# Reshaping a nanobody against an HMA domain

The target is an HMA domain-containing protein from Neisseriaceae, and the sequence shown may be just one domain of it. The binder is a 122-residue nanobody. All structures and outcomes here come from model predictions rather than experiments.

Target: MAQTRLTASGVSSQADVDKIVTAGEAVAGARFVNVKLDDGTVVVTHSDDFNVEDFKTALKAAGYPAV

Starting nanobody: QVQLQESGGGLVQAGGSLRLSCAASGNTSNIVRSGWYRQAPGKERELVAGISSGGSTNYADSVKGRFTISRDNAKNTVYLQMNSLKPEDTAVYYCAVLDELDPDTGLFYDYWGQGTQVTVSS

Folding the sequences together gives this model.
Amino acid sequence: MAQTRLTASGVSSQADVDKIVTAGEAVAGARFVNVKLDDGTVVVTHSDDFNVEDFKTALKAAGYPAV
Amino acid sequence: QVQLQESGGGLVQAGGSLRLSCAASGNTSNIVRSGWYRQAPGKERELVAGISSGGSTNYADSVKGRFTISRDNAKNTVYLQMNSLKPEDTAVYYCAVLDELDPDTGLFYDYWGQGTQVTVSS
């Protein structure tokens, strides 16, 4: 298992955090998603077959573009 | 280290209810989120419900309105109340916690229970 760190835009409330977790943990190979409310940091634990670009696409589709 | 013990699974008729429990022991002071996940045979594991350390909850769309996650901090126990159960809810249910290793970076460990079987008959 590995972890990838990104920063999401638009994170201003716990509701935003919850939406990112729900969307991110639905991505193939994603296991757990931690989101920090104060700066929009997103850390995802994932398998080797995880595709970070697919993860970014899912977050963008949910309204939270991440880099 | 955190250890998780699930209980409350079983066989239930469609429309019935079950309450799952997940007791955490060990060093629980850095747990930032707890959750329930499920895996049916031949399917990927999916999020069912989560609860943050501050009490905020989130649910998969397939269970909204039927399942409720809650926590008793005095007992270090997370619950999943499952109402209006359907055969498609049949799965092994796993409790998991997110133990934050580094609050500055958000790096974390995840700990998982062994799973409890829920079977919903038609």

Numbering is sequential along each chain and follows no antibody scheme.

The starting nanobody spans a helix and a sheet on the target. Its CDR2 residues Ser56 and Asn58 lie along the helix, while Arg33 in CDR1 and Tyr37 in the framework meet the target's Glu25 and Phe32. CDR3 runs across the strands, forming backbone hydrogen bonds and salt bridges to the target's Arg31 and Lys36.

Each step swaps nanobody residues in the reference, the best design so far. Swaps carry forward only when the variant becomes the reference.

## CDR2 on the helix

Step 1. Asn58 rests against target Asp18 and hydrogen-bonds to Thr22. What does Asn58Leu do?

Result: The variant ranks far higher and becomes the reference. Leu58 gives up the hydrogen bond but lies against target Asp18 and Val21. Covering the nonpolar valine is probably worth more than an exposed polar bond. Elsewhere, nanobody Glu100 nestles against target Lys36, and framework Leu47 leaves target Thr22.

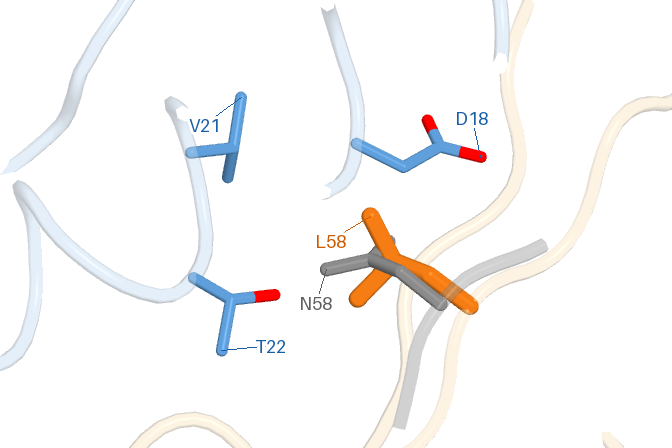
Asn58Leu beside target Asp18, Val21 and Thr22, with the old side chain gray, the new one orange and target residues blue. Throughout, dashed lines are the polar contacts of just the one model drawn; the text goes by what most predictions agree on, which may be fewer bonds.

## CDR3 on the sheet

Step 2. Gly106 makes a backbone hydrogen bond to target Asn34. How does Gly106Tyr fare?

Result: It is predicted to bind much worse, and the model cannot place it reliably. In this setting, the loop may struggle to accommodate a large ring.

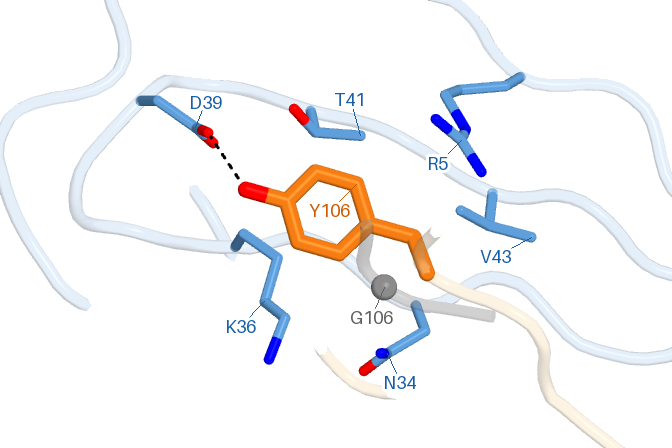
Gly106Tyr with target Arg5, Asn34, Lys36, Asp39, Thr41 and Val43.

Step 3. Leu98 sits against target Phe32 and Asn34. What follows from Leu98Ile?

Result: The swap is computed to be highly unfavorable, leaving the binding arrangement uncertain. Isoleucine is equally large but branches closer to the backbone, so shape may matter here.

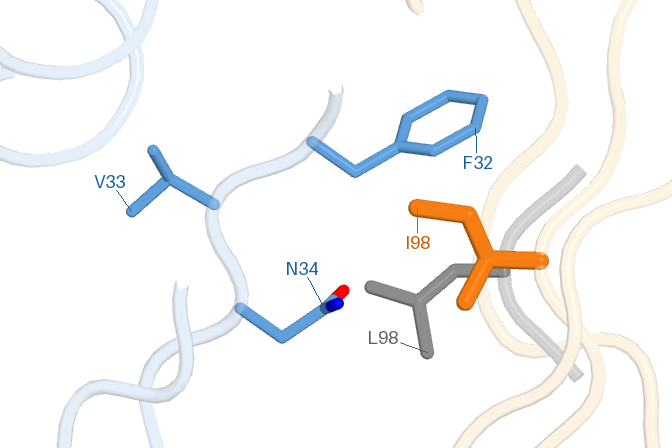
Leu98Ile near target Phe32, Val33 and Asn34.

Step 4. Glu100 hydrogen-bonds to target Asn34 and lies against Lys36, forming a salt bridge with it. How does Glu100Ser compare?

Result: It ranks far lower. Ser100 has no lasting contact with the target, and nanobody Arg33 loses touch with target Val21. A new backbone bond from nanobody Asp104 to target Lys36 does not compensate. Serine probably lacks both the reach and the charge this site favors.

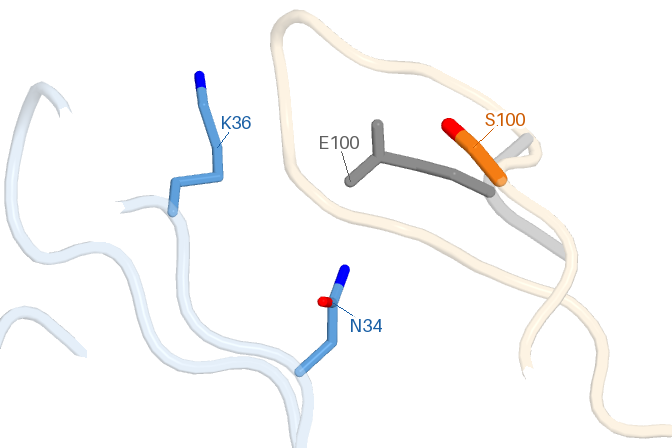
Glu100Ser beside target Asn34 and Lys36.

## Across the helix and sheet

Step 5. Leu58 covers target Asp18 and Val21, Glu100 engages Asn34 and Lys36, and Thr105 grazes Arg5, Thr41 and Val43. What happens with Leu58Asn, Glu100Ile and Thr105Tyr together?

Result: The trio is predicted to diminish binding sharply, and no dependable complex emerges. Undoing step 1 and removing the charge at 100 are plausible costs, though their shares cannot be separated.

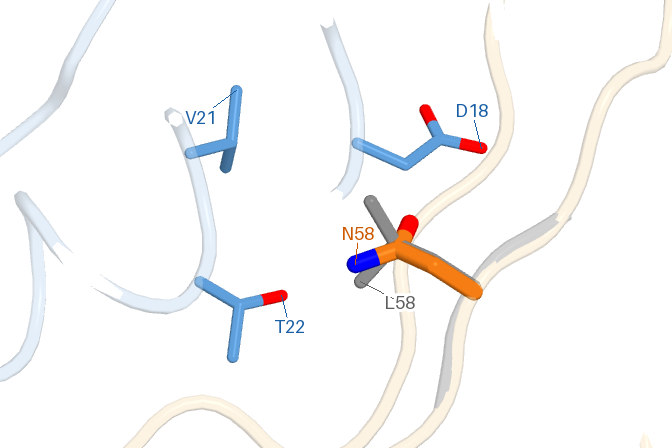
Leu58Asn, with the variant laid onto the earlier design's pose, near target Asp18, Val21 and Thr22.

Step 6. Ser56 touches target Gln14 and hydrogen-bonds to Asp18, Leu98 meets Phe32 and Asn34, and Pro103 bonds through its backbone to Lys36. What do Ser56Asp, Leu98Gln and Pro103Arg do?

Result: The variant ranks far lower, with its placement unresolved. The swaps could bring like charges together at target Asp18 and Lys36 and put a polar group against Phe32. Any of these might contribute.

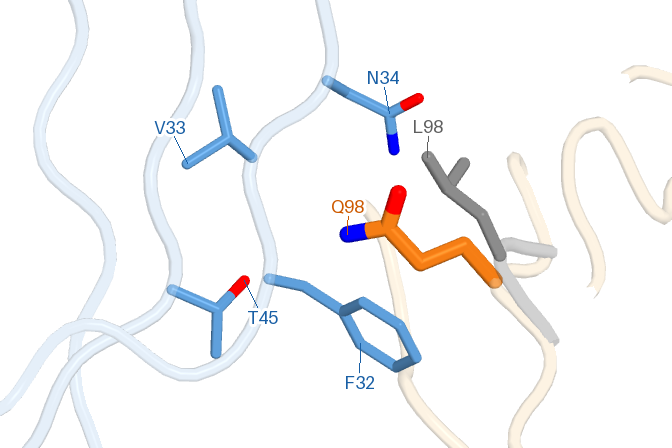
Leu98Gln among target Phe32, Val33, Asn34 and Thr45.

## The CDR3 loop and its neighbors

Step 7. Phe108 bonds through its backbone to target Gln3 and contacts Phe32, Asn34, Val43 and Thr45. What is the effect of Phe108Tyr?

Result: Predicted binding is much worse, and the model settles on no convincing fit. The added hydroxyl may lack room or a polar partner in this enclosed spot.

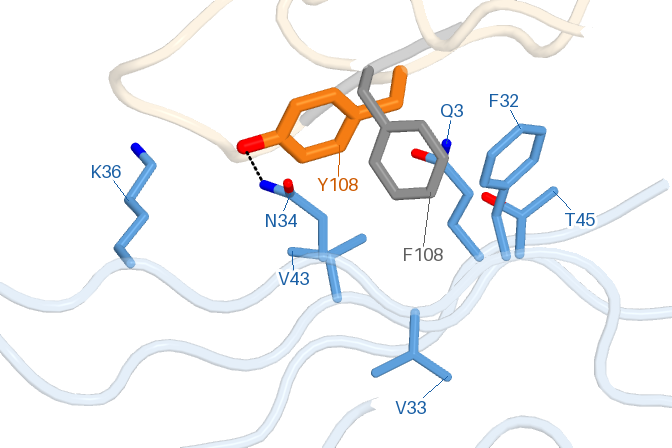
Phe108Tyr with target Gln3, Phe32, Asn34, Val43 and Thr45.

Step 8. Ala96 touches target Phe32, Gly106 bonds to Asn34, and Asp110 salt-bridges to Arg31 while contacting Phe32 and Thr45. How do Ala96Ser, Gly106Tyr and Asp110Ser fare?

Result: Together they are computed to be strongly unfavorable, with no trustworthy pose. Gly106Tyr alone ranks far lower on this same reference, so the outcome says little about either serine.

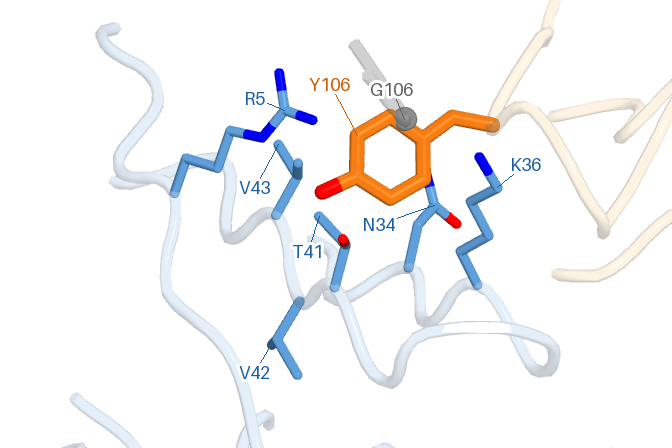
Gly106Tyr near target Arg5, Asn34, Lys36, Thr41 and Val43.

Step 9. Ser56 meets target Gln14 and Asp18, Gly106 bonds to Asn34, and Tyr109 has no stable partner on the target. What comes of Ser56His, Gly106Tyr and Tyr109Arg?

Result: The combination is predicted to boost binding, and all three swaps enter the reference. His56 hydrogen-bonds to both target Gln14 and Asp18, and Arg109 reaches target Met1. Tyr106 lies across target Arg5, Lys36, Thr41 and Val43, hydrogen-bonds to Asp39 and makes a backbone bond to Gln3. Nanobody Asp110 gains a bond to target Thr45, while Glu100 loses its bond to target Asn34 and its snug fit against Lys36. Given step 2, the tyrosine apparently depends on one or both accompanying swaps.

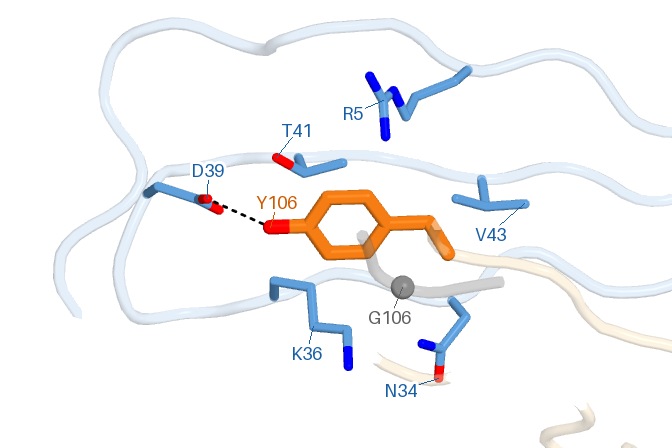
Gly106Tyr against target Arg5, Lys36, Asp39, Thr41 and Val43.

Step 10. Ala96 touches target Phe32, Tyr106 spans the sheet from Arg5 to Asp39, and Phe108 contacts Gln3, Asn34 and Val43. How does a variant with Ala96Lys, Tyr106Thr and Phe108Ile rank?

Result: It ranks far lower and cannot be positioned with confidence. Losing both rings may uncover much of the sheet, and lysine may crowd target Phe32.

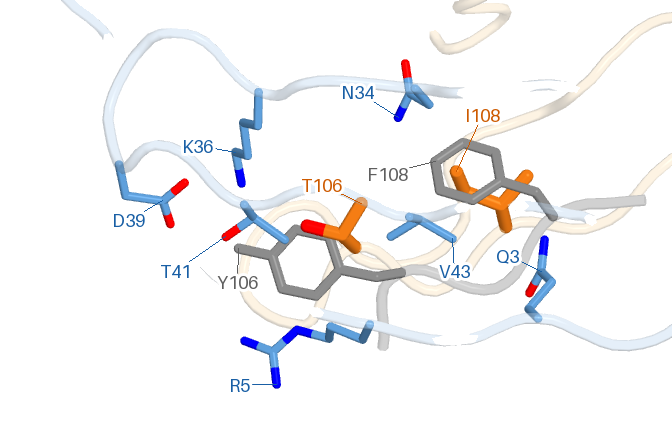
Tyr106Thr and Phe108Ile with target Gln3, Arg5, Asn34, Lys36, Asp39, Thr41 and Val43.

Step 11. His56 bonds to target Gln14 and Asp18, Tyr106 to Gln3 and Asp39, and Asp110 to Arg31 and Thr45. What about His56Ser, Tyr106Val and Asp110Glu?

Result: These are predicted to diminish binding greatly, and the complex is poorly defined. Serine and valine have less reach, while glutamate may overshoot its partners, but no single cause is isolated.

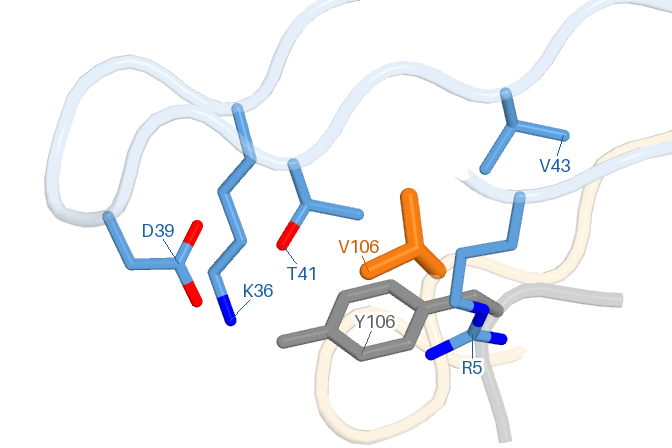
Tyr106Val near target Arg5, Lys36, Asp39, Thr41 and Val43.

## CDR1 and the central contacts

Step 12. Asn30 in CDR1 makes no persistent contact with the target. What does Asn30Gly do?

Result: The variant ranks higher and becomes the reference. Gly30 has no persistent contact either, so the interface does not explain the gain. Glycine might ease the loop's backbone geometry.

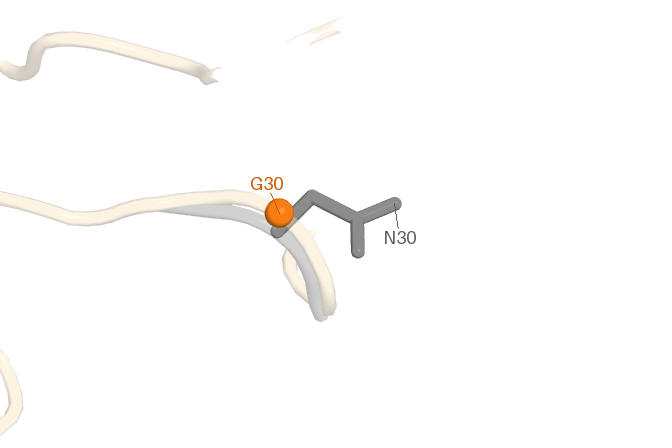
Asn30Gly, with no target residue close enough to draw.

Step 13. Leu98 still rests on target Phe32 and Asn34. How does Leu98Ile fare in this reference?

Result: It is predicted to bind much worse. Ile98 keeps both contacts, but nanobody Tyr106 loses its backbone bond to target Gln3, and Asp110 its bond to target Thr45. The different branching may nudge the rest of CDR3 out of place, which would also fit step 3.

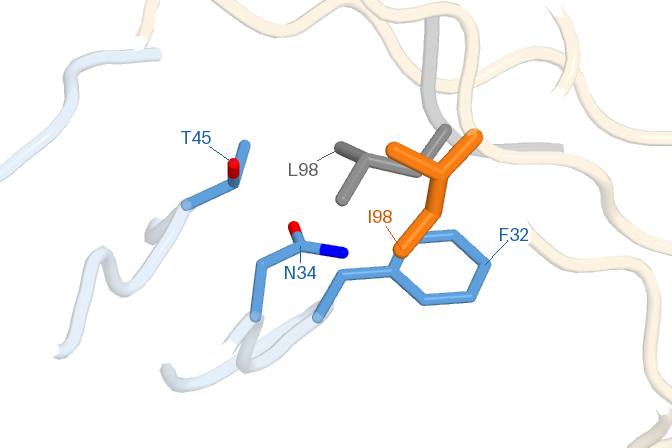
Leu98Ile beside target Phe32, Asn34 and Thr45.

## The helix and adjoining strand

Step 14. Leu58 lies against target Asp18 and Val21. What follows from Leu58Arg?

Result: The swap is computed to be very unfavorable, and the nanobody's position becomes uncertain. Despite the acidic residue nearby, this site seems to prefer a compact nonpolar side chain, consistent with step 1.

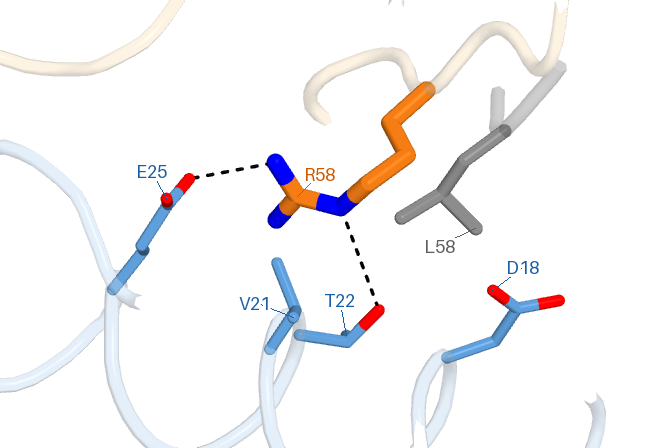
Leu58Arg near target Asp18, Val21, Thr22 and Glu25.

Step 15. Arg33 salt-bridges to target Glu25, touches Phe32 and bonds to the Val33 backbone. Leu98 meets target Phe32 and Asn34, and Leu107 brushes Gln3. What do Arg33Asn, Leu98Tyr and Leu107His do?

Result: The variant ranks far lower, without a reliable docking arrangement. Asparagine cannot supply the salt bridge and tyrosine may be too bulky, though neither swap is tested alone.

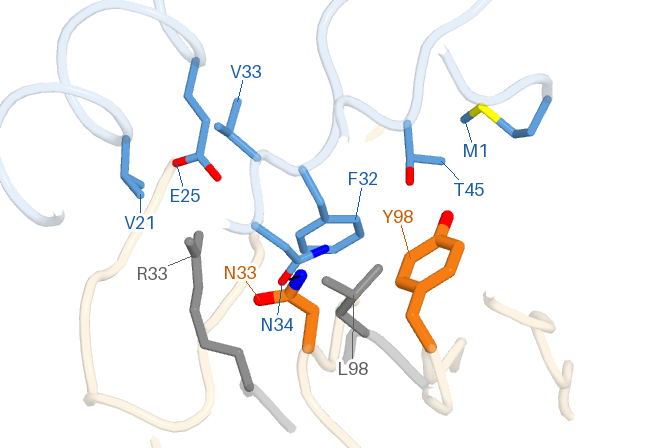
Arg33Asn and Leu98Tyr with target Val21, Glu25, Phe32, Val33 and Asn34.

## Along CDR3

Step 16. Val97 only grazes target Phe32. How does Val97Ile compare?

Result: It is predicted to bind worse. Ile97 makes the same marginal contact, so the contacts offer no explanation.

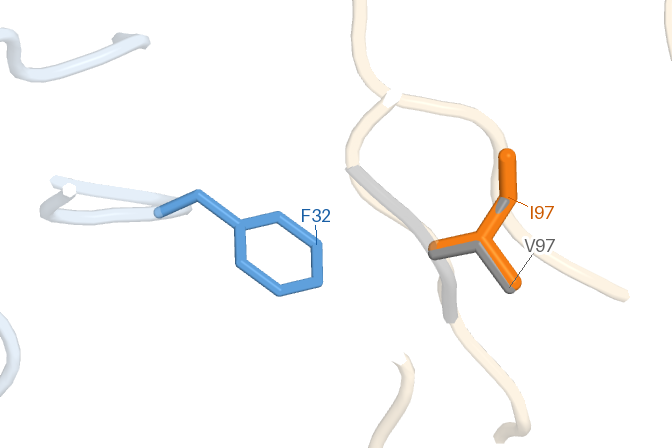
Val97Ile beside target Phe32.

Step 17. Tyr106 contacts target Gln3, Arg5, Lys36, Asp39 and Thr41, Leu107 skims Gln3, and Phe108 meets Gln3, Asn34 and Val43. What happens with Tyr106Ser, Leu107Gly and Phe108Ser?

Result: The set is computed to be highly unfavorable, and no credible pose appears. Three small residues probably leave little surface to cover the sheet and may loosen the loop.

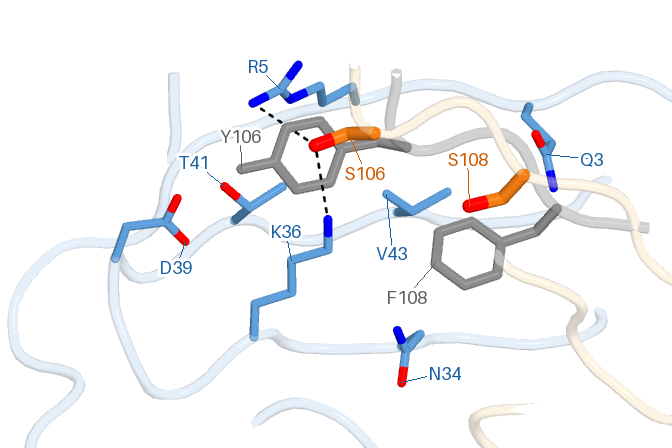
Tyr106Ser and Phe108Ser with target Gln3, Arg5, Asn34, Lys36, Asp39, Thr41 and Val43.

Step 18. Tyr106 bonds to target Gln3 and Asp39 and rests on Arg5, Lys36 and Thr41. What is the effect of Tyr106Gly alone?

Result: It ranks far lower. Earlier contacts return: nanobody Gly106 and Glu100 bond to target Asn34, and Pro103 to target Lys36. However, the ring's contacts vanish, and nanobody His56, Leu58 and Asp110 each lose an interaction, with target Gln14, Val21 and Thr45 respectively. Tyrosine thus appears to support the wider interface in this reference, in contrast to step 2.

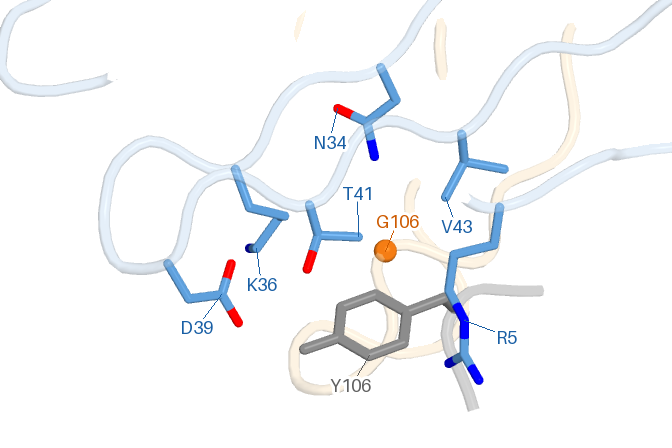
Tyr106Gly with target Arg5, Asn34, Lys36, Asp39, Thr41 and Val43.

Step 19. Leu107 has only a glancing contact with target Gln3. What does Leu107Ile do?

Result: It ranks about the same, and the reference stays. Ile107 touches target Gln3 just as lightly, so branching probably matters little here.

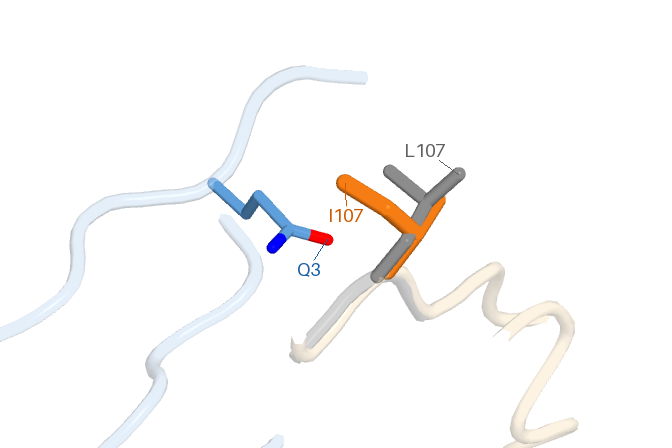
Leu107Ile beside target Gln3.

## What the target wants

The best design is the reference from step 12, carrying Asn30Gly, Ser56His, Asn58Leu, Gly106Tyr and Tyr109Arg. It ranks far higher than the start, and its interface is predicted with confidence.

Final nanobody: QVQLQESGGGLVQAGGSLRLSCAASGNTSGIVRSGWYRQAPGKERELVAGISSGGHTLYADSVKGRFTISRDNAKNTVYLQMNSLKPEDTAVYYCAVLDELDPDTYLFRDYWGQGTQVTVSS

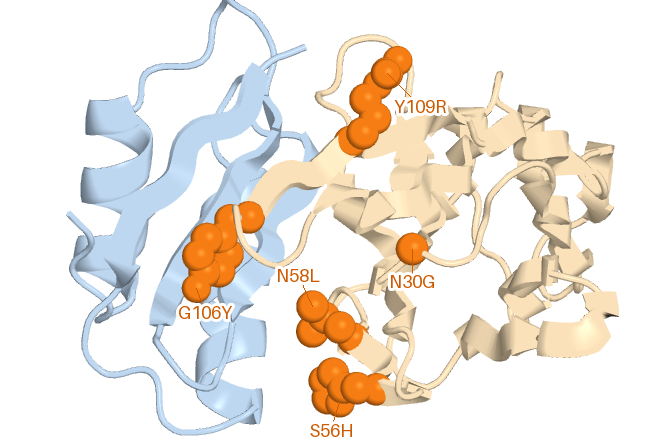
The whole final complex, with the target pale blue, the nanobody pale orange and side chains that differ from the start as orange spheres.

On the helix, the predictions favor nonpolar leucine at nanobody position 58, over target Val21. His56 supplies hydrogen bonds to target Gln14 and Asp18, although its own contribution is never isolated.

On the sheet, they favor closely fitted nonpolar side chains: Leu98 against target Phe32 and Asn34, and Phe108 against target Asn34 and Val43. Tyr106 adds broad coverage and a bond to target Asp39, but is favored only in the designs that also carry His56 and Arg109.

Opposite charges frame this patch, with nanobody Arg33, Glu100 and Asp110 pairing with target Glu25, Lys36 and Arg31. Only Glu100 is tested alone. Framework Tyr37 and Trp112 also contact target Phe32 but are never varied. Away from the interface, glycine is favored over asparagine at 30.

The predictions argue against asparagine or arginine at 58, serine at 100 and removing the ring at 106 from this design. Even conservative swaps are disfavored at 97, 98 and 108, whereas the peripheral position 107 tolerates isoleucine.